A methionine surrounded by arginines and a lysine marks this site on the OsmC family peroxiredoxin from Atopobacter sp. AH10. A 63-residue helical minibinder meets it with its first two helices. All structures and binding effects here come from computation, not experiment.

Target: MLDWEGIDMSEQNVDLTIKREGEGFVLHEEGREEWHLLKDAGGYSPMEAVEAAAAVCGSYVLTSILKRSRLEATVTSVSVKAERANKDGVYGFASLSIYFLVDADEKDHERVQQLVPMVKKYCPVIRSLNPDIAIKEQLEFVSKK

Starting binder: NKPISEYTEDDLFDLFLDVLDEADENGEDTDAVWDAFLALMAALKKGKISKAEMARELQALRN

Computed backbone of the complex, before any changes:
Amino acid sequence: MLDWEGIDMSEQNVDLTIKREGEGFVLHEEGREEWHLLKDAGGYSPMEAVEAAAAVCGSYVLTSILKRSRLEATVTSVSVKAERANKDGVYGFASLSIYFLVDADEKDHERVQQLVPMVKKYCPVIRSLNPDIAIKEQLEFVSKK
Amino acid sequence: NKPISEYTEDDLFDLFLDVLDEADENGEDTDAVWDAFLALMAALKKGKISKAEMARELQALRN
Repeated sequence: MLDWEGIDMSEQNVDLTIKREGEGFVLHEEGREEWHLLKDAGGYSPMEAVEAAAAVCGSYVLTSILKRSRLEATVTSVSVKAERANKDGVYGFASLSIYFLVDADEKDHERVQQLVPMVKKYCPVIRSLNPDIAIKEQLEFVSKK
Repeated sequence: NKPISEYTEDDLFDLFLDVLDEADENGEDTDAVWDAFLALMAALKKGKISKAEMARELQALRN
């Protein structure tokens, strides 16, 4: 890899520098895990990265709301499905459906359900997305045993 | 600072959380605040009360 010795990227006041490695790009900063942004080389596509960011940010927000609401409930996993549509030649997101799987006592299920719409209000990643993207928040509960 | 007549559904959630926090801090029954909120939200969704009416009812639960 060519050195950027004549160009010191640390002086450009940026948040991240992501370098080309082969056909893809890799985020690798000292003391942090690598992130490979090439689907065909065992990484994740840029679109998948946005989906994951929205889903995980939503999960952290829901966790915070549940705690503030004095509910003993846990978000155990989150899933996301994107729909894409052509707008001016670019296939961007038309919608993101985010599915929260929550472990909560059955007596709390209605309460948890009422709080789900608050997630997109407080989620900075979701709020940073184009407002034309339909955000669809869904809830499922861990099966009772 | 927003007049109650302009409250959105998001404002009602914020108010509910404030009422719940206050009840907890005062040693009051937080389940009662939850039950009131669920009943008011159901009435709102059925069109039996307005958002302003719900805000007033939630505020009435405060000191």

Each candidate is built on the parent, the best design so far. Substitutions are always in the binder, and residues numbered above 63 belong to the target.

## Candidate 1

F13N replaces a helix 1 ring that rests on the target's Met118, while D24E and D31N change aspartates paired with Arg70 and Arg111. In the prediction, the trio appears to boost binding, and it becomes the parent. Asn13 keeps the Met118 contact and adds a hydrogen bond to Gln114, Glu24 retains the salt bridge, and Asn31 hydrogen-bonds to Arg111. The added bond may explain the gain, though no substitution is tested alone.

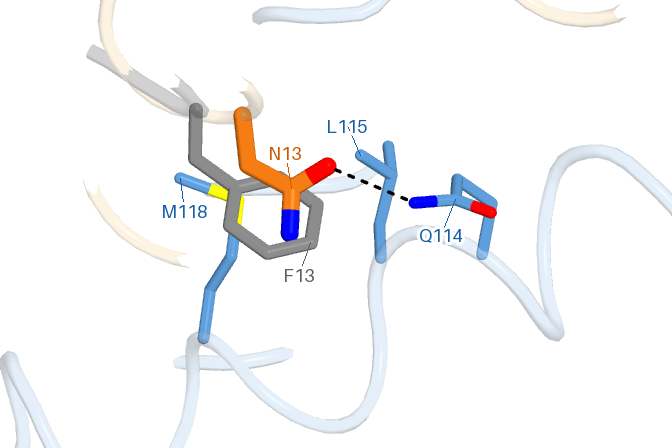
F13N beside target Gln114, Leu115 and Met118, with the old side chain gray, the new one orange and the target blue. Here and below, any dashes link polar atoms that lie close in one sampled model; the discussion ignores those that don't recur across predictions.

## Candidate 2

D10W, D18E, E24Y and M41N alter a residue grazing Lys121, the acids paired with Arg68 and Arg70, and a methionine against Gln114. Under these substitutions, predicted binding is far worse. Trp10, Tyr24 and Asn41 all find contacts, but positions 18 and 24 lose their salt bridges, and binder Asn13 and Trp34 lose hydrogen bonds. The new contacts probably cannot repay those polar losses.

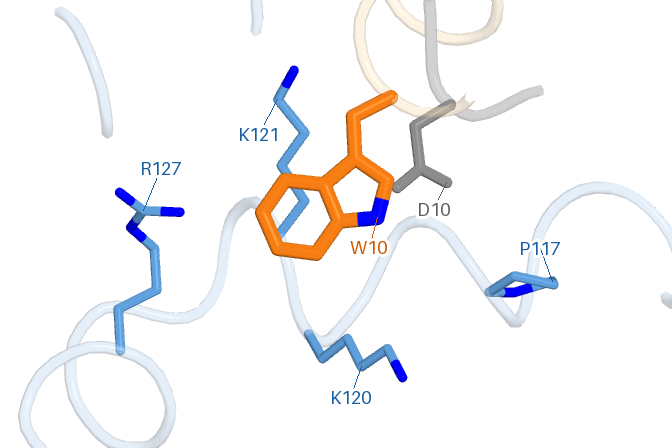
D10W near target Pro117, Lys120 and Lys121.

## Candidate 3

D14E lengthens an acid bonded to Lys121 and Tyr122, and E24R reverses the charge facing Arg70. For modelled binding, the pair is detrimental. Glu14 keeps both bonds, but Arg24 puts a positive charge beside Arg70, which also loses its bridge to binder Asp21. Repulsion is the likelier cause.

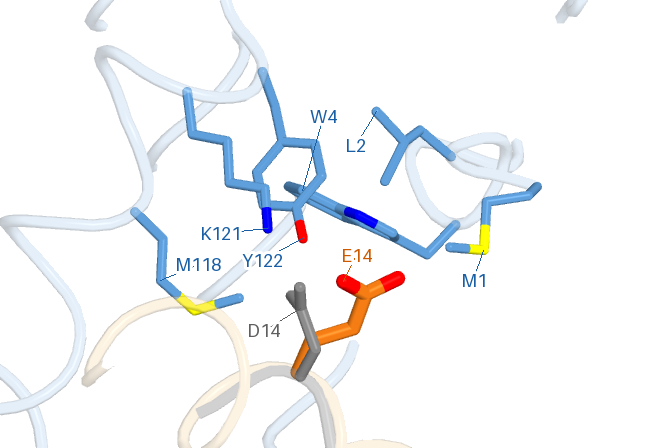
D14E near target Met118, Lys121 and Tyr122.

## Candidate 4

N13F, E24L and N31S replace the polar partners of Gln114, Arg70 and Arg111. By the calculation, they appear to compromise binding severely. The binder has no reliable placement, so new contacts cannot be read. The starting design accommodates Phe13, which suggests that the other two changes contribute.

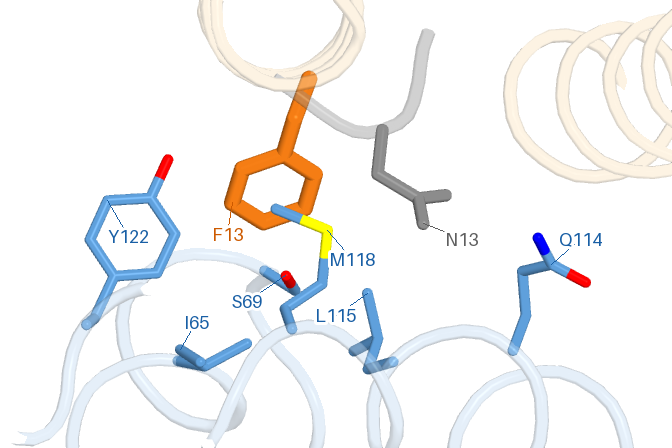
N13F among target Gln114, Leu115 and Met118.

## Candidate 5

E24D shortens the acid at Arg70, D35W replaces the acid paired with Arg111, and M41Y changes a residue lying against Gln114. With this set, computed binding is much worse, and the complex is uncertain. Asp24 bridges to Arg70 in the starting design, so suspicion falls on the two bulky rings.

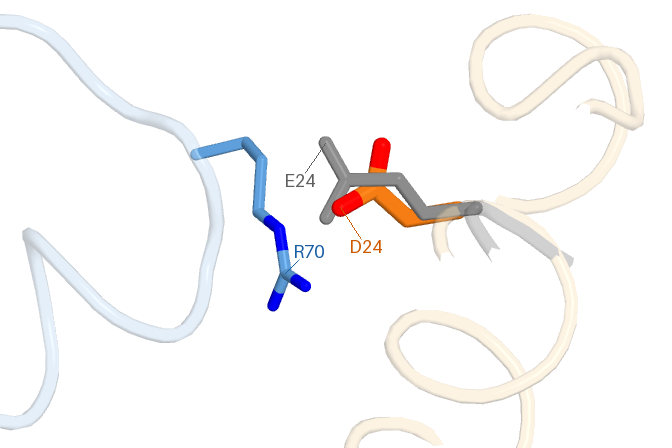
E24D by target Arg70, laid onto the parent's pose.

## Candidate 6

D10G, N13A, D35N and F37H change, respectively, a light contact with Lys121, a hydrogen bond to Gln114, a salt bridge to Arg111 and a ring against Gln114. For predicted binding, the combination is strongly detrimental. No dependable arrangement emerges, perhaps because several contacts weaken at once.

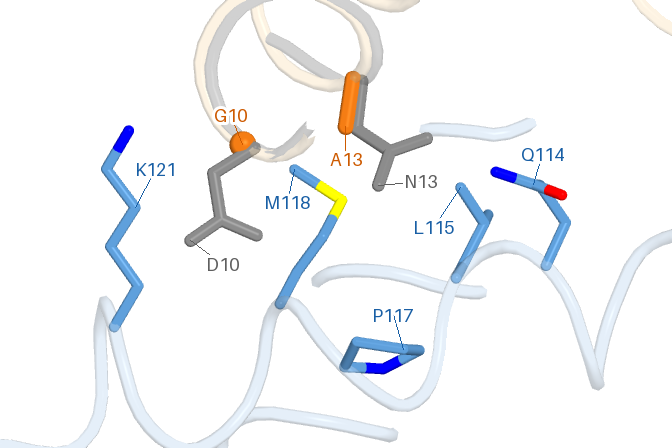
N13A and D10G on the parent's pose, near target Gln114, Met118 and Lys121.

## Candidate 7

N13Y and M41K change two neighbours of Gln114, and D18E lengthens the acid paired with Arg68. In the model, they appear to impair binding greatly. Tyr13 lies against Leu115 and Met118 without bonding to Gln114, and Glu18 leaves Arg68. Lys41 reaches the Gln114 backbone, which seemingly does not compensate.

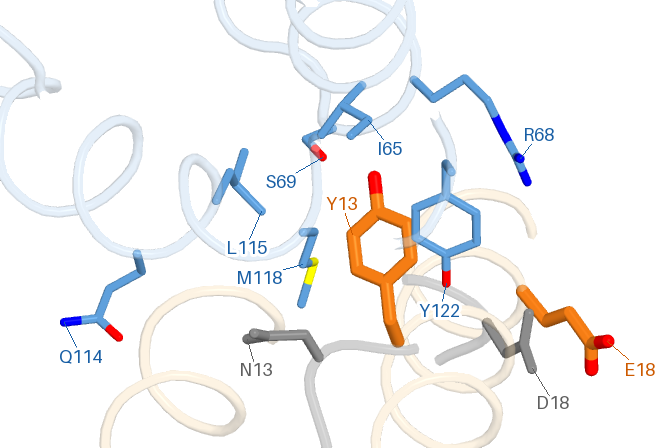
N13Y and D18E with target Arg68, Gln114, Leu115 and Met118.

## Candidate 8

T8E, in a loop, and L61V, in helix 3, alter residues with no lasting target contact. Under this pair, predicted binding is better, and both are carried forward. Neither new side chain engages the target, so the contacts do not explain the gain.

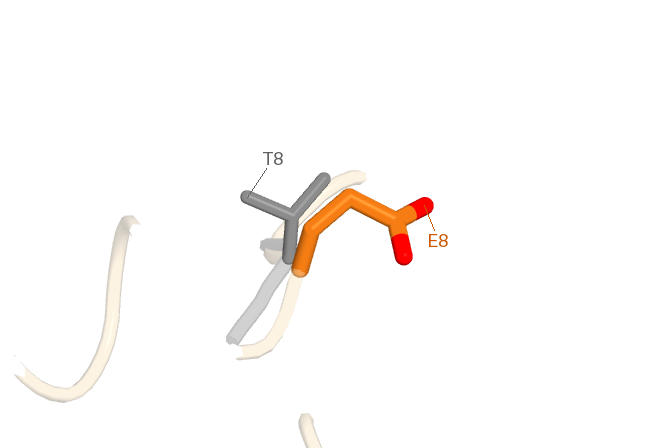
T8E, with no target residue close enough to draw.

## Candidate 9

D18E changes the partner of Arg68, while N26H and A39P lie off the interface in helices 1 and 2. For computed binding, the set is detrimental. Glu18 only brushes Arg68, the third time glutamate here fails to keep the salt bridge. Proline may also disturb helix 2, since it lacks a backbone hydrogen-bond donor.

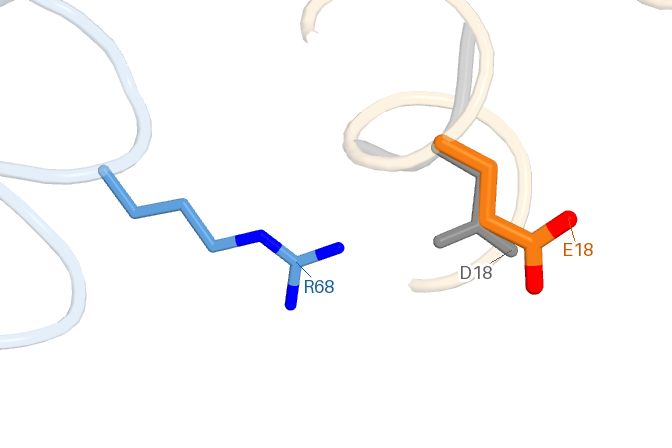
D18E beside target Arg68.

## Candidate 10

S5E and E22D change a loop residue and a helix 1 residue, both clear of the target. In the prediction, they appear to be roughly neutral, and the parent stays. The new side chains also remain clear, consistent with the lack of effect.

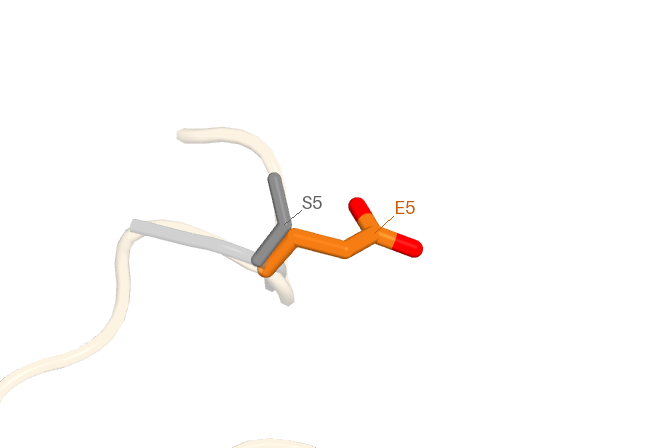
S5E, with no target residue nearby.

## Candidate 11

E9N changes a residue grazing Gln114, and L17W enlarges a leucine nestled among Arg68, Ser69 and Met118. W34Q replaces a ring spanning Ser69, Leu71, Arg111 and Leu115, and D35W removes an acid at Arg111. With these four, modelled binding is far worse, and no credible complex forms. Crowding at position 17 and lost nonpolar surface at 34 are plausible causes.

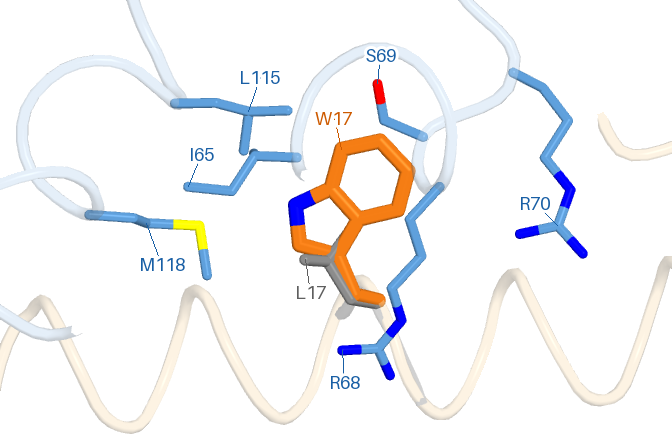
L17W on the parent's pose, among target Arg68, Ser69 and Met118.

## Candidate 12

I4F alters a loop residue away from the target, while N13H and N31D replace the asparagines bonded to Gln114 and Arg111. For predicted binding, this is highly detrimental. Yet His13 keeps the Gln114 bonds, and Asp31 forms a salt bridge. Elsewhere, binder Asp11 loses its bridge to Lys121, and Asp14 and Leu17 lose some packing. Helix 1 may shift, but the substituted residues' own contacts do not explain the drop.

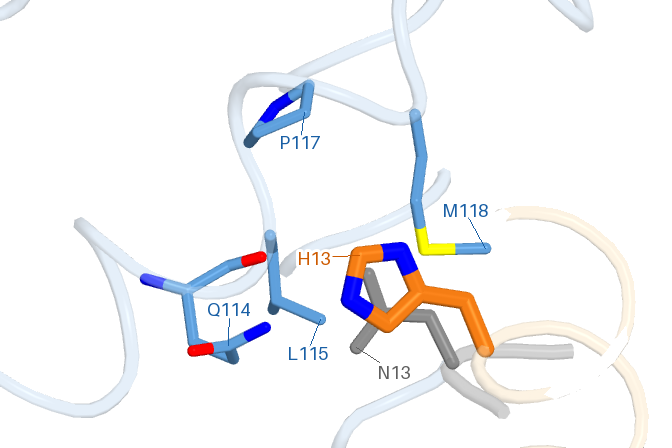
N13H near target Gln114, Leu115 and Met118.

## Candidate 13

S5E and E28R in loops, with K51V and Q59D in helix 3, all change residues outside the interface. By the calculation, they appear to improve binding, and this candidate becomes the parent. None gains a steady contact. Binder Asp10 picks up a backbone hydrogen bond with Lys121 while Glu24 packs less against Arg70, so the benefit is presumably indirect.

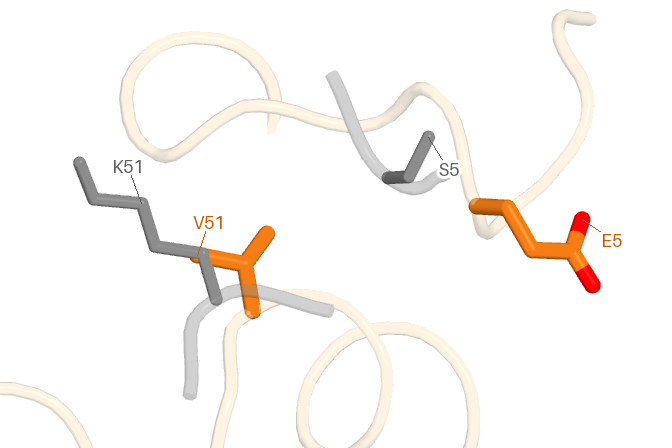
S5E and K51V, with no target residue in range.

## Candidate 14

L17F enlarges the leucine at Met118, D18Y and D21T remove both acids holding Arg68, and M41E places a charge by Gln114. Under these substitutions, expected binding is far worse, with no trustworthy placement. Stripping acids from a surface that faces arginines is a likely contributor.

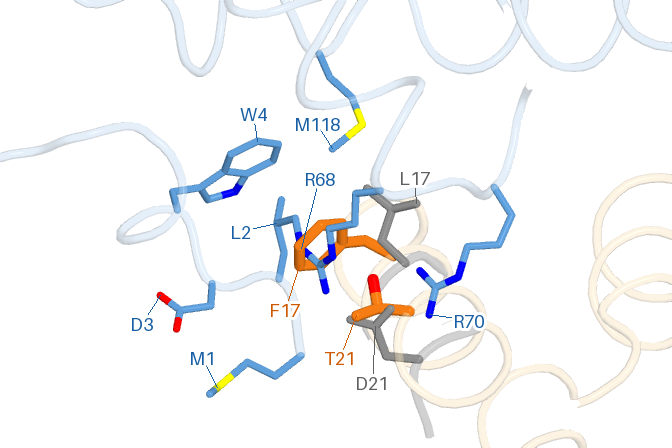
L17F and D21T on the parent's pose, near target Arg68, Arg70 and Met118.

## Candidate 15

V19K and E22H change helix 1 residues without target partners, and F37L replaces the ring against Gln114. For modelled binding, the trio is very damaging, and the binder's position is unresolved. Lost ring packing or a disturbed binder fold could be responsible.

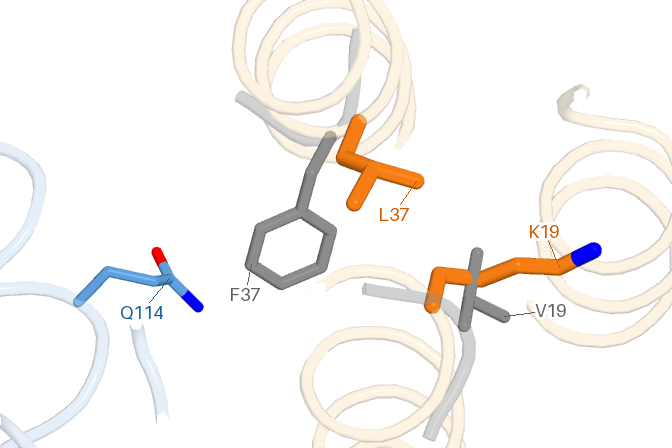
F37L and V19K on the parent's pose, with target Gln114.

## Candidate 16

N13F replaces the amide bonded to Gln114, D14A trims the acid at Lys121 and Tyr122, and D21E and E24N change the acids at Arg70. In the prediction, they appear to weaken binding sharply. Phe13 touches only Met118, Ala14 loses both bonds, and Glu21 bridges only to Arg68. Asn24 hydrogen-bonds to Arg70 but carries no charge. The thinner polar network probably accounts for the decline.

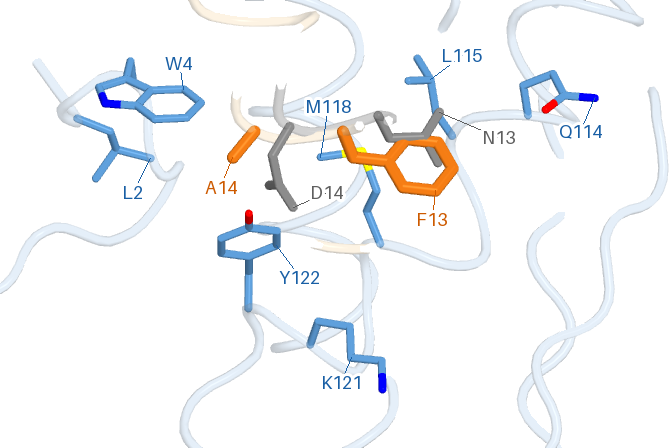
N13F and D14A near target Gln114, Met118, Lys121 and Tyr122.

## What the target wants

Candidate 13 is the best design, predicted to bind far better than the start. It carries F13N, D24E and D31N, then T8E and L61V, then S5E, E28R, K51V and Q59D.

Final binder: NKPIEEYEEDDLNDLFLDVLDEAEENGRDTNAVWDAFLALMAALKKGKISVAEMARELDAVRN

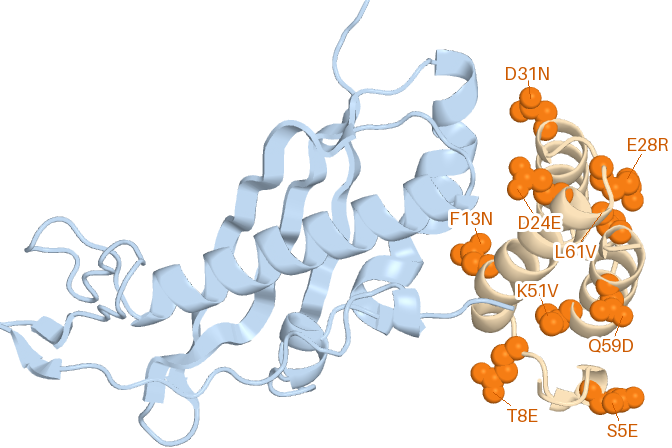
The final complex, with the target pale blue, the binder pale orange and side chains that differ from the start as orange spheres.

The predictions favor acids facing the target's basic residues: binder Asp14 at Lys121, Asp18 and Asp21 at Arg68, Asp21 and Glu24 at Arg70, and Asp35 at Arg111. Between them, binder Leu17, Leu20 and Trp34 cover the patch around Ser69, Leu115 and Met118, while Phe37, Leu38 and Met41 lie against Gln114. A small amide suits position 13, where it bonds to Gln114 and still touches Met118, and another serves at 31.

They disfavor a positive charge at 24, glutamate at 18, the removal of interface acids and extra aromatic bulk at 17 or 35. Changes outside the interface can move predicted binding too. Because every candidate combines substitutions, each single-position preference remains an inference.